The starting design is a nanobody that rests its CDR loops against the helices of its target, a DUF3703 domain-containing protein.

Starting nanobody: QVQLVESGGGLVQPGGSLRLSCAASGFTIKDYFLTWVRQAPGKGPEWIADIYGKVRKERDDSTKGRFTISRDNAKNTLYLQMTSLKPEDTALYYCTALDVSDDYFDDALDYRGPGTQVTVSS

Target: MPPALLEAFTAEMAAARAPGPVAQRWRAAERAHILSQPWPWPHARTHGVMLRLALRDRDVRETVGQLVRLAVAAPGSAAGKYPDGNTGRTRAGLTTPMPIPDDLAALLREAGVALRP

Co-folded model of the target and the binder:
Amino acid sequence: MPPALLEAFTAEMAAARAPGPVAQRWRAAERAHILSQPWPWPHARTHGVMLRLALRDRDVRETVGQLVRLAVAAPGSAAGKYPDGNTGRTRAGLTTPMPIPDDLAALLREAGVALRP
Amino acid sequence: QVQLVESGGGLVQPGGSLRLSCAASGFTIKDYFLTWVRQAPGKGPEWIADIYGKVRKERDDSTKGRFTISRDNAKNTLYLQMTSLKPEDTALYYCTALDVSDDYFDDALDYRGPGTQVTVSS
């Protein structure tokens, strides 16, 4: 993961674990997921954080979804099989491409990541 | 041995300004995810701002444009500049430092100071 992406990714991952409103922690985790998908281990780590959030929320459906995603994240990234802009939430669907926030898209393009339509 | 100590709180009139400081000892803040959090009586903790590396985020609703997070790595100190203070900003303000080591299942080691009281009289 390029240094500029790594700094942004690390900040979002920490924000997901820091004290704050539930919605804000999830938003941080989703942004980290969007940045991390091309890289196997950073990608898998975002699902570890989301699993922890789901367990704290006592959300059974999200918990189960995150367990599945945790198992497939690293293989998917290594194979280049990941949907651009996917937030990583269970309701988003495992393979559903989603719009990338402009600021994250700029970071990804600057780092040389090809954004697929 | 590891400590975070906040200072700069106090009583201020509405519209006033305060600069809170959070001095760290026993670790280097530049390598940590740093936050300001406040807690008013009878309420849960409320995130205000965070900083890691060059990335800063500040709350974009009730305190938008009024509170600015910064740090001085040479002094190992985190700051919160508060302006246009309102009575609803009355709370205990404390800083936290989170080790951003690669760990998605673990509770990262989280340092928290005792806090500094900010009171905005109406």

Numbering is sequential along each chain, with no antibody scheme. The binder's Phe33, Tyr52, Val55, Leu98 and Val100 cover an alanine-rich stretch of the target from Glu7 to Ala18, and framework Trp47 lies against target Gln24. Salt bridges join binder Lys57, Asp102 and Asp107 to target Glu12, Arg45 and Arg52, respectively.

All structures and outcomes here are computed predictions, unconfirmed by experiment. Each candidate is built from and compared with the parent sequence, the best design so far.

What does F33L/D102G do to the complex? It is predicted to destabilize it. In the parent sequence, Phe33 covers target Ala11, Ala14, Ala15 and Ala18, while Asp102 pairs with target Arg45. The candidate cannot be placed reliably, but losing either a broad ring or a complementary charge could explain the result.

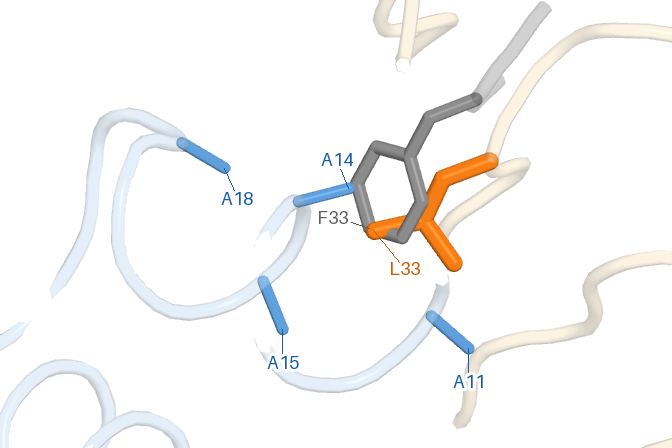
F33L beside target Ala11, Ala14, Ala15 and Ala18, with the old side chain gray, the new one orange and target residues blue. These views use one predicted model apiece and draw its polar contacts as dashes; the discussion ignores those that don't recur across predictions.

How does F105D/D106T fare? Predicted stability is essentially unchanged, and the parent sequence stays. Binder Phe105 originally lies on target Gly48, and Asp106 grazes target Arg17. The new contacts are uncertain, but the outcome suggests that neither original side chain is essential at this stage.

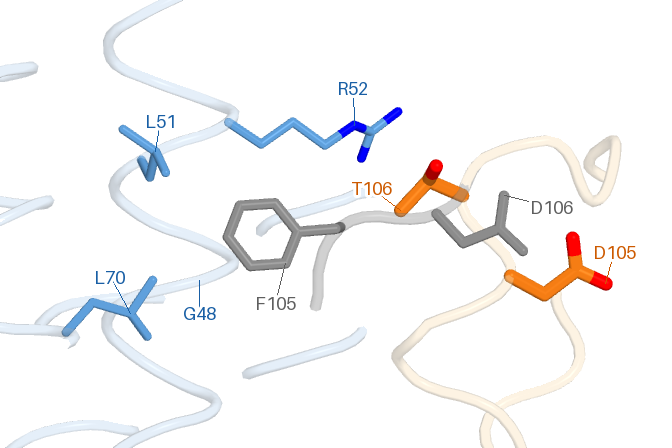
F105D/D106T overlaid on the parent's pose, near target Gly48, Leu51, Arg52 and Leu70.

What follows from G53K/V100H/Y104H? These replacements are predicted to destabilize the complex. Beforehand, binder Gly53 skims target Glu7, Val100 meets target Thr10 and Tyr104 leans on target Arg45. No dependable pose emerges afterward. The more polar histidines may pack less well, or lysine may crowd the loop.

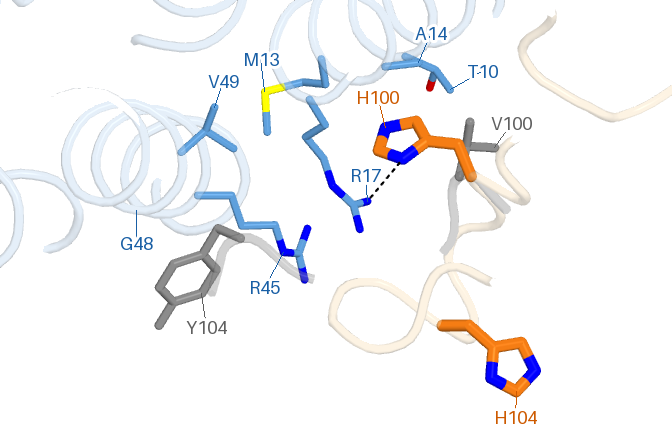
V100H and Y104H among target Thr10, Ala14, Arg17 and Arg45.

Does Y52S/V100L change stability? It is predicted to destabilize the complex. The parent's Tyr52 spans target Glu7, Thr10 and Ala11, with its Val100 also on Thr10. The candidate's placement is unresolved, though serine is probably too short to cover the same surface as tyrosine.

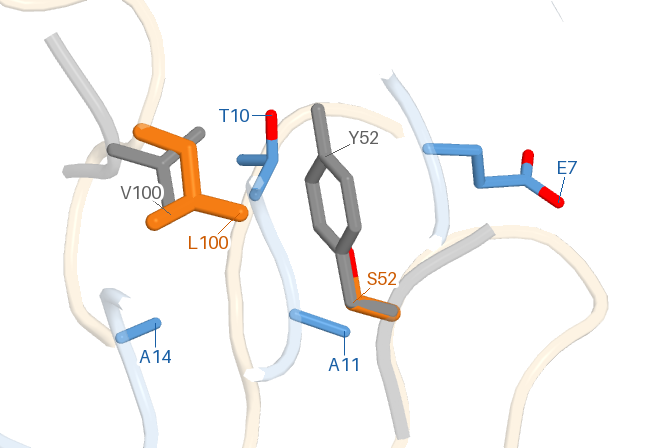
Y52S/V100L superimposed on the parent's pose, beside target Glu7, Thr10, Ala11 and Ala14.

What about Y52F/G53L/S101D? The prediction is a destabilized complex, with no trustworthy pose. Phenylalanine keeps the ring that lies on the target helix but drops its hydroxyl. Binder Gly53 and Ser101 only brush target Glu7 and Arg17 beforehand, so their replacements might act through loop shape.

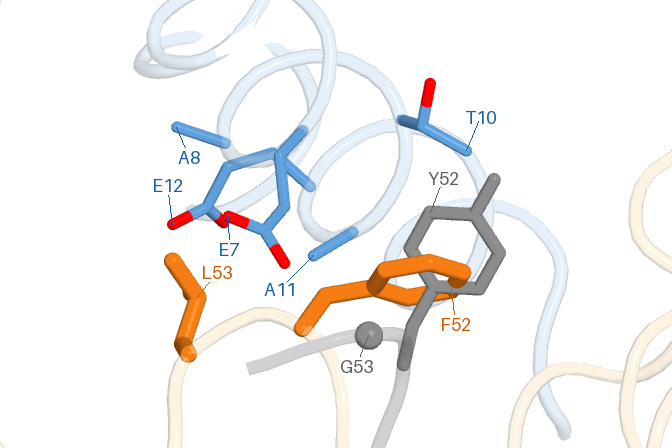
Y52F and G53L near target Glu7, Thr10, Ala11 and Glu12.

How does the complex respond to E58N/D106E? The pair is predicted to stabilize it, and this candidate becomes the parent sequence. Binder position 58 has no consistent target contact before or after, and Glu106 grazes target Arg17 just as aspartate does. Elsewhere, binder Trp47 gains target Ala18, and Lys57 switches from target Glu12 to target Asp103. Contacts at the replaced positions do not explain the gain.

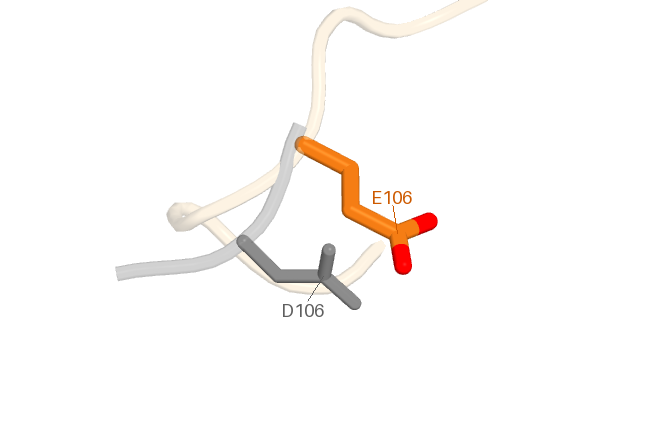
D106E, with no target residue near enough to be drawn.

What is the effect of Y52N/R59Y? It is predicted to destabilize the complex severely. The parent's Arg59 forms a salt bridge with target Glu12, although it also sits near the like charge of target Arg31. Giving up that bridge together with the Tyr52 ring plausibly outweighs any relief from repulsion, but the new arrangement is uncertain.

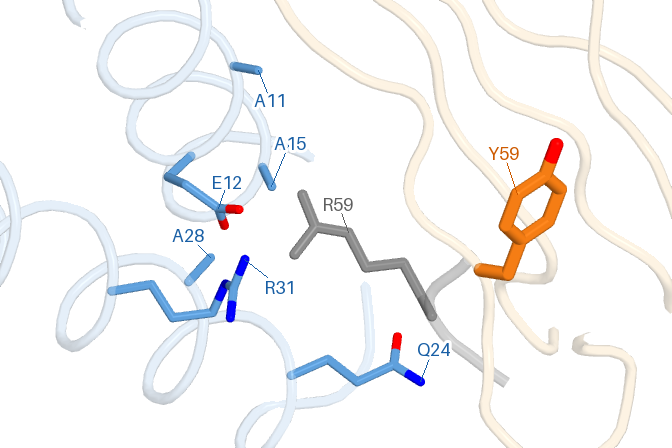
R59Y laid onto the parent's pose, near target Glu12, Gln24 and Arg31.

Where does A108I/D110F lead? It is predicted to destabilize the complex. In CDR3, Ile108 remains at the fringe of target Arg17, while Phe110 rests on target Pro19, which aspartate scarcely reaches. The added packing leaves the loss unexplained, a reminder that more contact need not mean more stability.

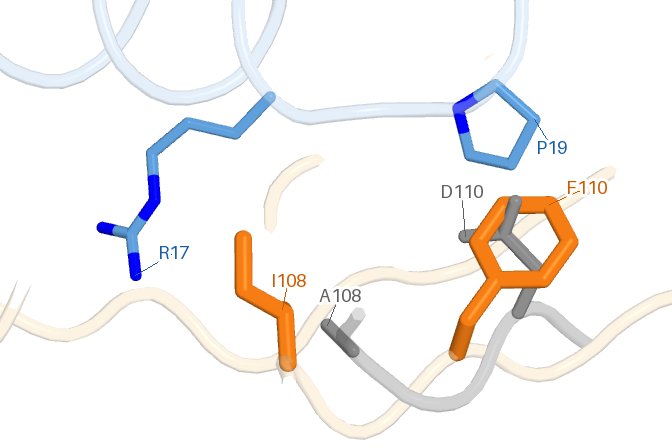
A108I/D110F beside target Arg17 and Pro19.

What happens with Y104W/F105Y? This aromatic pair is predicted to stabilize the complex and is carried forward. Binder position 104 touches the target only lightly with either ring, and Tyr105 gives up phenylalanine's packing on target Arg52. The benefit may be indirect: binder Trp47 now lies against target Pro19 and hydrogen bonds to its backbone, and Val55 regains target Ala11.

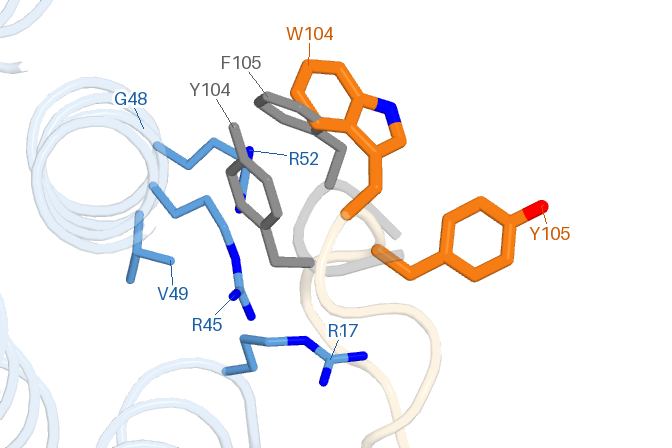
Y104W/F105Y near target Arg17, Arg45, Val49 and Arg52.

How does Y52S/E106Q compare with its parent? It is predicted to destabilize the complex. Binder Ser52 keeps target Ala11 but loses Glu7 and Thr10, while Gln106 settles closer to target Arg17 and Arg52. Reduced coverage of the helix is a likely cost, and removing a negative charge beside arginines may add to it.

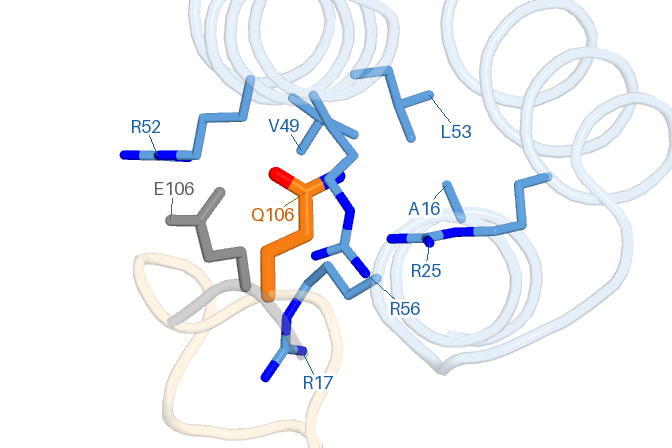
E106Q among target Arg17, Arg52 and Arg56.

What comes of V100L/E106Y? The complex is predicted to be destabilized. Binder Leu100 contacts target Ala14 in place of Thr10, and Tyr106 turns glancing contacts into packing on target Arg17, Val49 and Arg52. Meanwhile, binder Trp47 loses its hydrogen bond to target Pro19, suggesting that the larger side chains disturb the fit elsewhere.

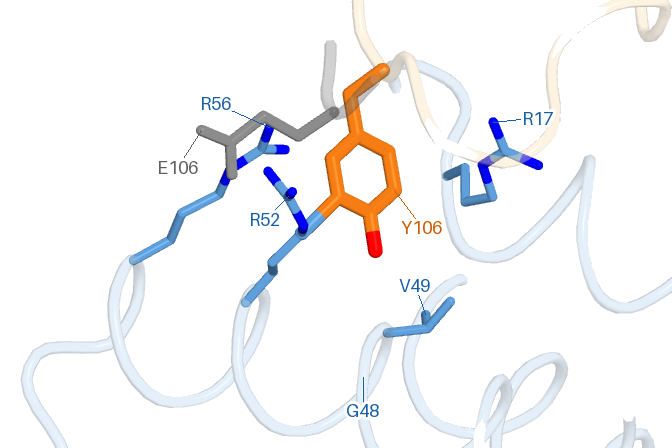
E106Y beside target Arg17, Val49 and Arg52.

Does F33L/L98Y shift the balance? These replacements are predicted to destabilize the complex. Binder Leu33 retains target Ala14 and Ala15 but no longer covers Ala11 or Ala18. Tyr98 meets the same target residues as leucine, Ala14, Arg17 and Ala18, so the smaller footprint at position 33 is the more visible explanation.

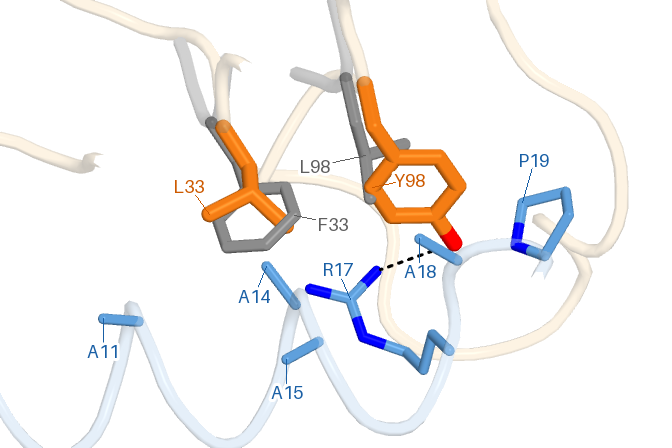
F33L/L98Y against target Ala11, Ala14, Ala15, Arg17 and Ala18.

And F33L/W104Y? This combination is predicted to destabilize the complex sharply. Binder Leu33 holds only Ala11 of the target's alanine patch, and Tyr104 loses tryptophan's faint contact with target Arg17. Binder Trp47 also leaves target Pro19 and Gly20, so the disruption appears to spread beyond the replaced positions.

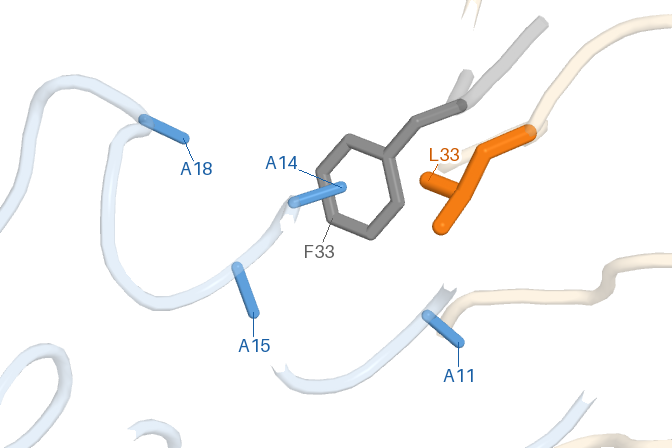
F33L facing target Ala11, Ala14, Ala15 and Ala18.

What does K57Y/E106G bring? It is predicted to destabilize the complex. Binder Tyr57 trades lysine's salt bridge to target Glu12 for a hydrogen bond and packing on target Ala11 and Glu12. Position 106 stays marginal to the interface, but glycine removes its charge and may loosen CDR3. Either replacement could be responsible.

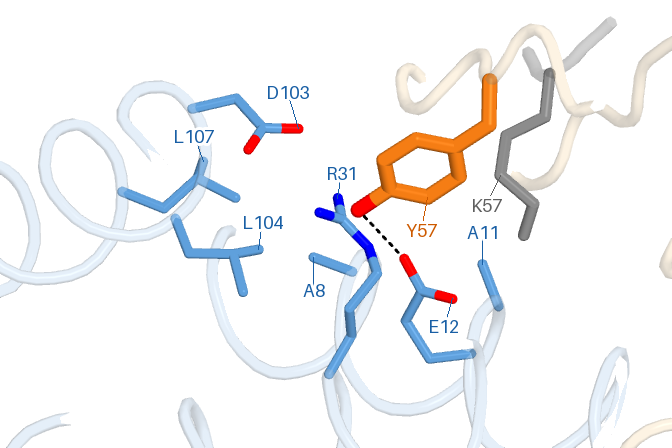
K57Y near target Ala11, Glu12, Arg31 and Asp103.

How does F33I/D107S turn out? Strong destabilization is predicted, and the nanobody shifts on the target. Binder Ile33 sits on target Thr10 instead of the alanines, while Ser107 loses aspartate's salt bridge to target Arg56 and finds no lasting partner. Weakening two separate anchors at once may explain the size of the effect.

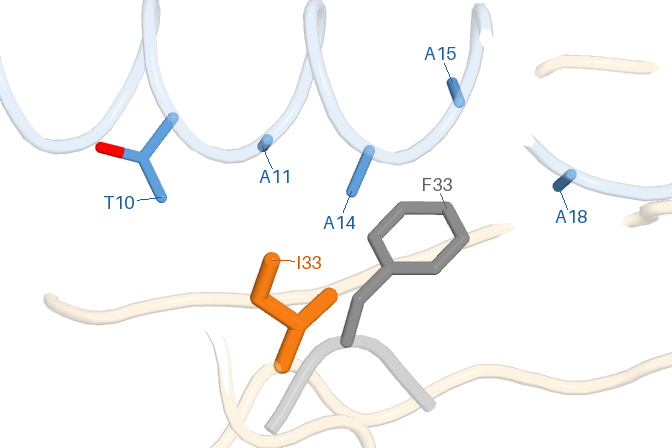
F33I beside target Thr10, Ala11, Ala14, Ala15 and Ala18.

What results from G53R/R59S/D102W? The set is predicted to destabilize the complex. Binder Arg53 gains packing on target Glu7, and Trp102 preserves a backbone hydrogen bond to target Arg17. However, Ser59 loses arginine's hydrogen bonds to target Gln24, and binder Trp47 leaves target Pro19 and Gly20. Those losses may outweigh the gains.

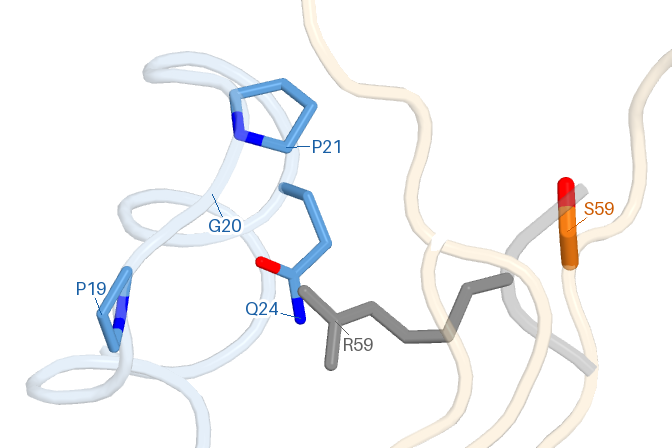
R59S near target Pro19, Gly20, Pro21 and Gln24.

How does K57I/D102P/A108P affect the complex? It is predicted to stabilize it, and all three replacements enter the parent sequence. Binder Ile57 gives up the salt bridge to target Glu12 and only skims target Ala11 and Ala15. Pro102 keeps the backbone hydrogen bond to target Arg17, and Pro108 now presses against that arginine, while binder Trp104 gains target Arg45. Proline restricts backbone motion and may hold CDR3 in a suitable shape, though no replacement is tested alone.

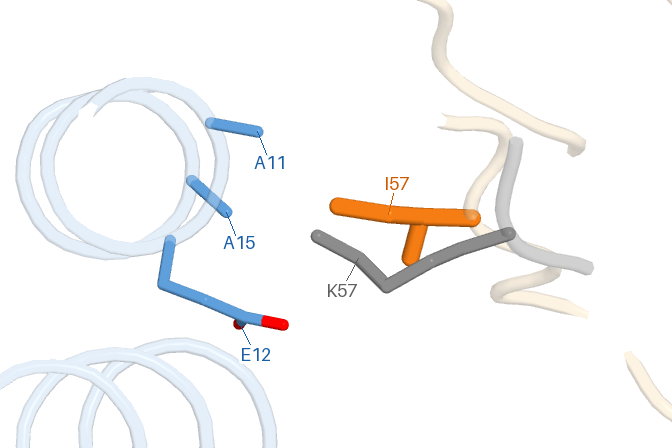
K57I beside target Ala11, Glu12 and Ala15.

What difference does F33Y/K54R make? It is predicted to destabilize the complex. Binder Tyr33 covers the same target alanines as phenylalanine, and Arg54 adds packing and a salt bridge to its backbone hydrogen bond with target Glu7. Binder Arg59, however, loses contacts at target Pro19 and Gln24. The local contacts do not account for the decline, although a hydroxyl may be costly to bury against alanines.

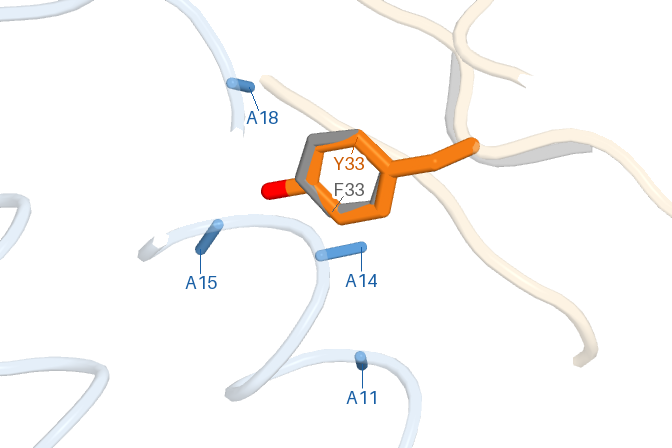
F33Y over target Ala11, Ala14, Ala15 and Ala18.

The best design overall carries K57I/E58N/D102P/Y104W/F105Y/D106E/A108P. It is predicted to form a far more stable complex than the starting design, with moderate confidence in the modelled interface.

Final nanobody: QVQLVESGGGLVQPGGSLRLSCAASGFTIKDYFLTWVRQAPGKGPEWIADIYGKVRINRDDSTKGRFTISRDNAKNTLYLQMTSLKPEDTALYYCTALDVSPDWYEDPLDYRGPGTQVTVSS

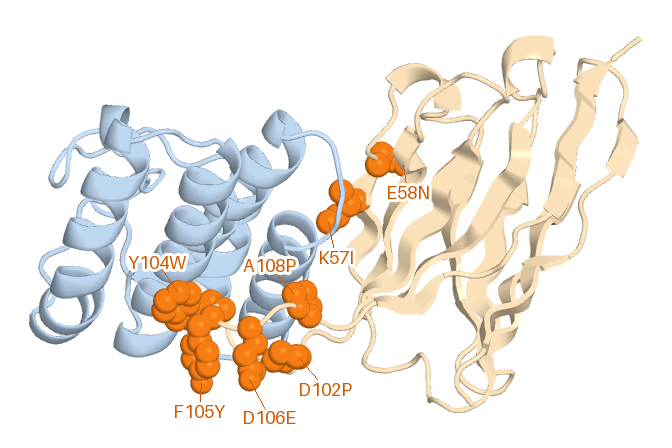
The whole final complex, with the target pale blue, the binder pale orange and side chains that differ from the start as orange spheres.

Against this target, the predictions favor broad, largely nonpolar coverage of the alanine-rich helix, whose small side chains let rings approach closely. Binder Phe33 and Tyr52 supply the rings, flanked by aliphatic Val55, Leu98 and Val100. Next to them, binder Trp47 and Arg59 offer large side chains that both pack and donate hydrogen bonds along target Pro19 to Gln24.

For the target's arginines, the predictions favor a CDR3 combining acids, an aromatic ring and prolines. Binder Asp103 pairs with target Arg45, and Asp107 with target Arg52 and Arg56. Binder Trp104 lies across target Arg45, Gly48, Arg52 and Leu70, while the loop bearing Pro102 and Pro108 holds target Arg17 largely through backbone hydrogen bonds.

Every candidate that replaces binder Phe33, Tyr52, Gly53 or Val100 is predicted to destabilize the complex, although always in company with other replacements. The predictions therefore favor keeping those residues, and avoiding bulk or new contacts that come at the expense of the alanine patch, the Pro19 loop or the acidic partners of the target's arginines.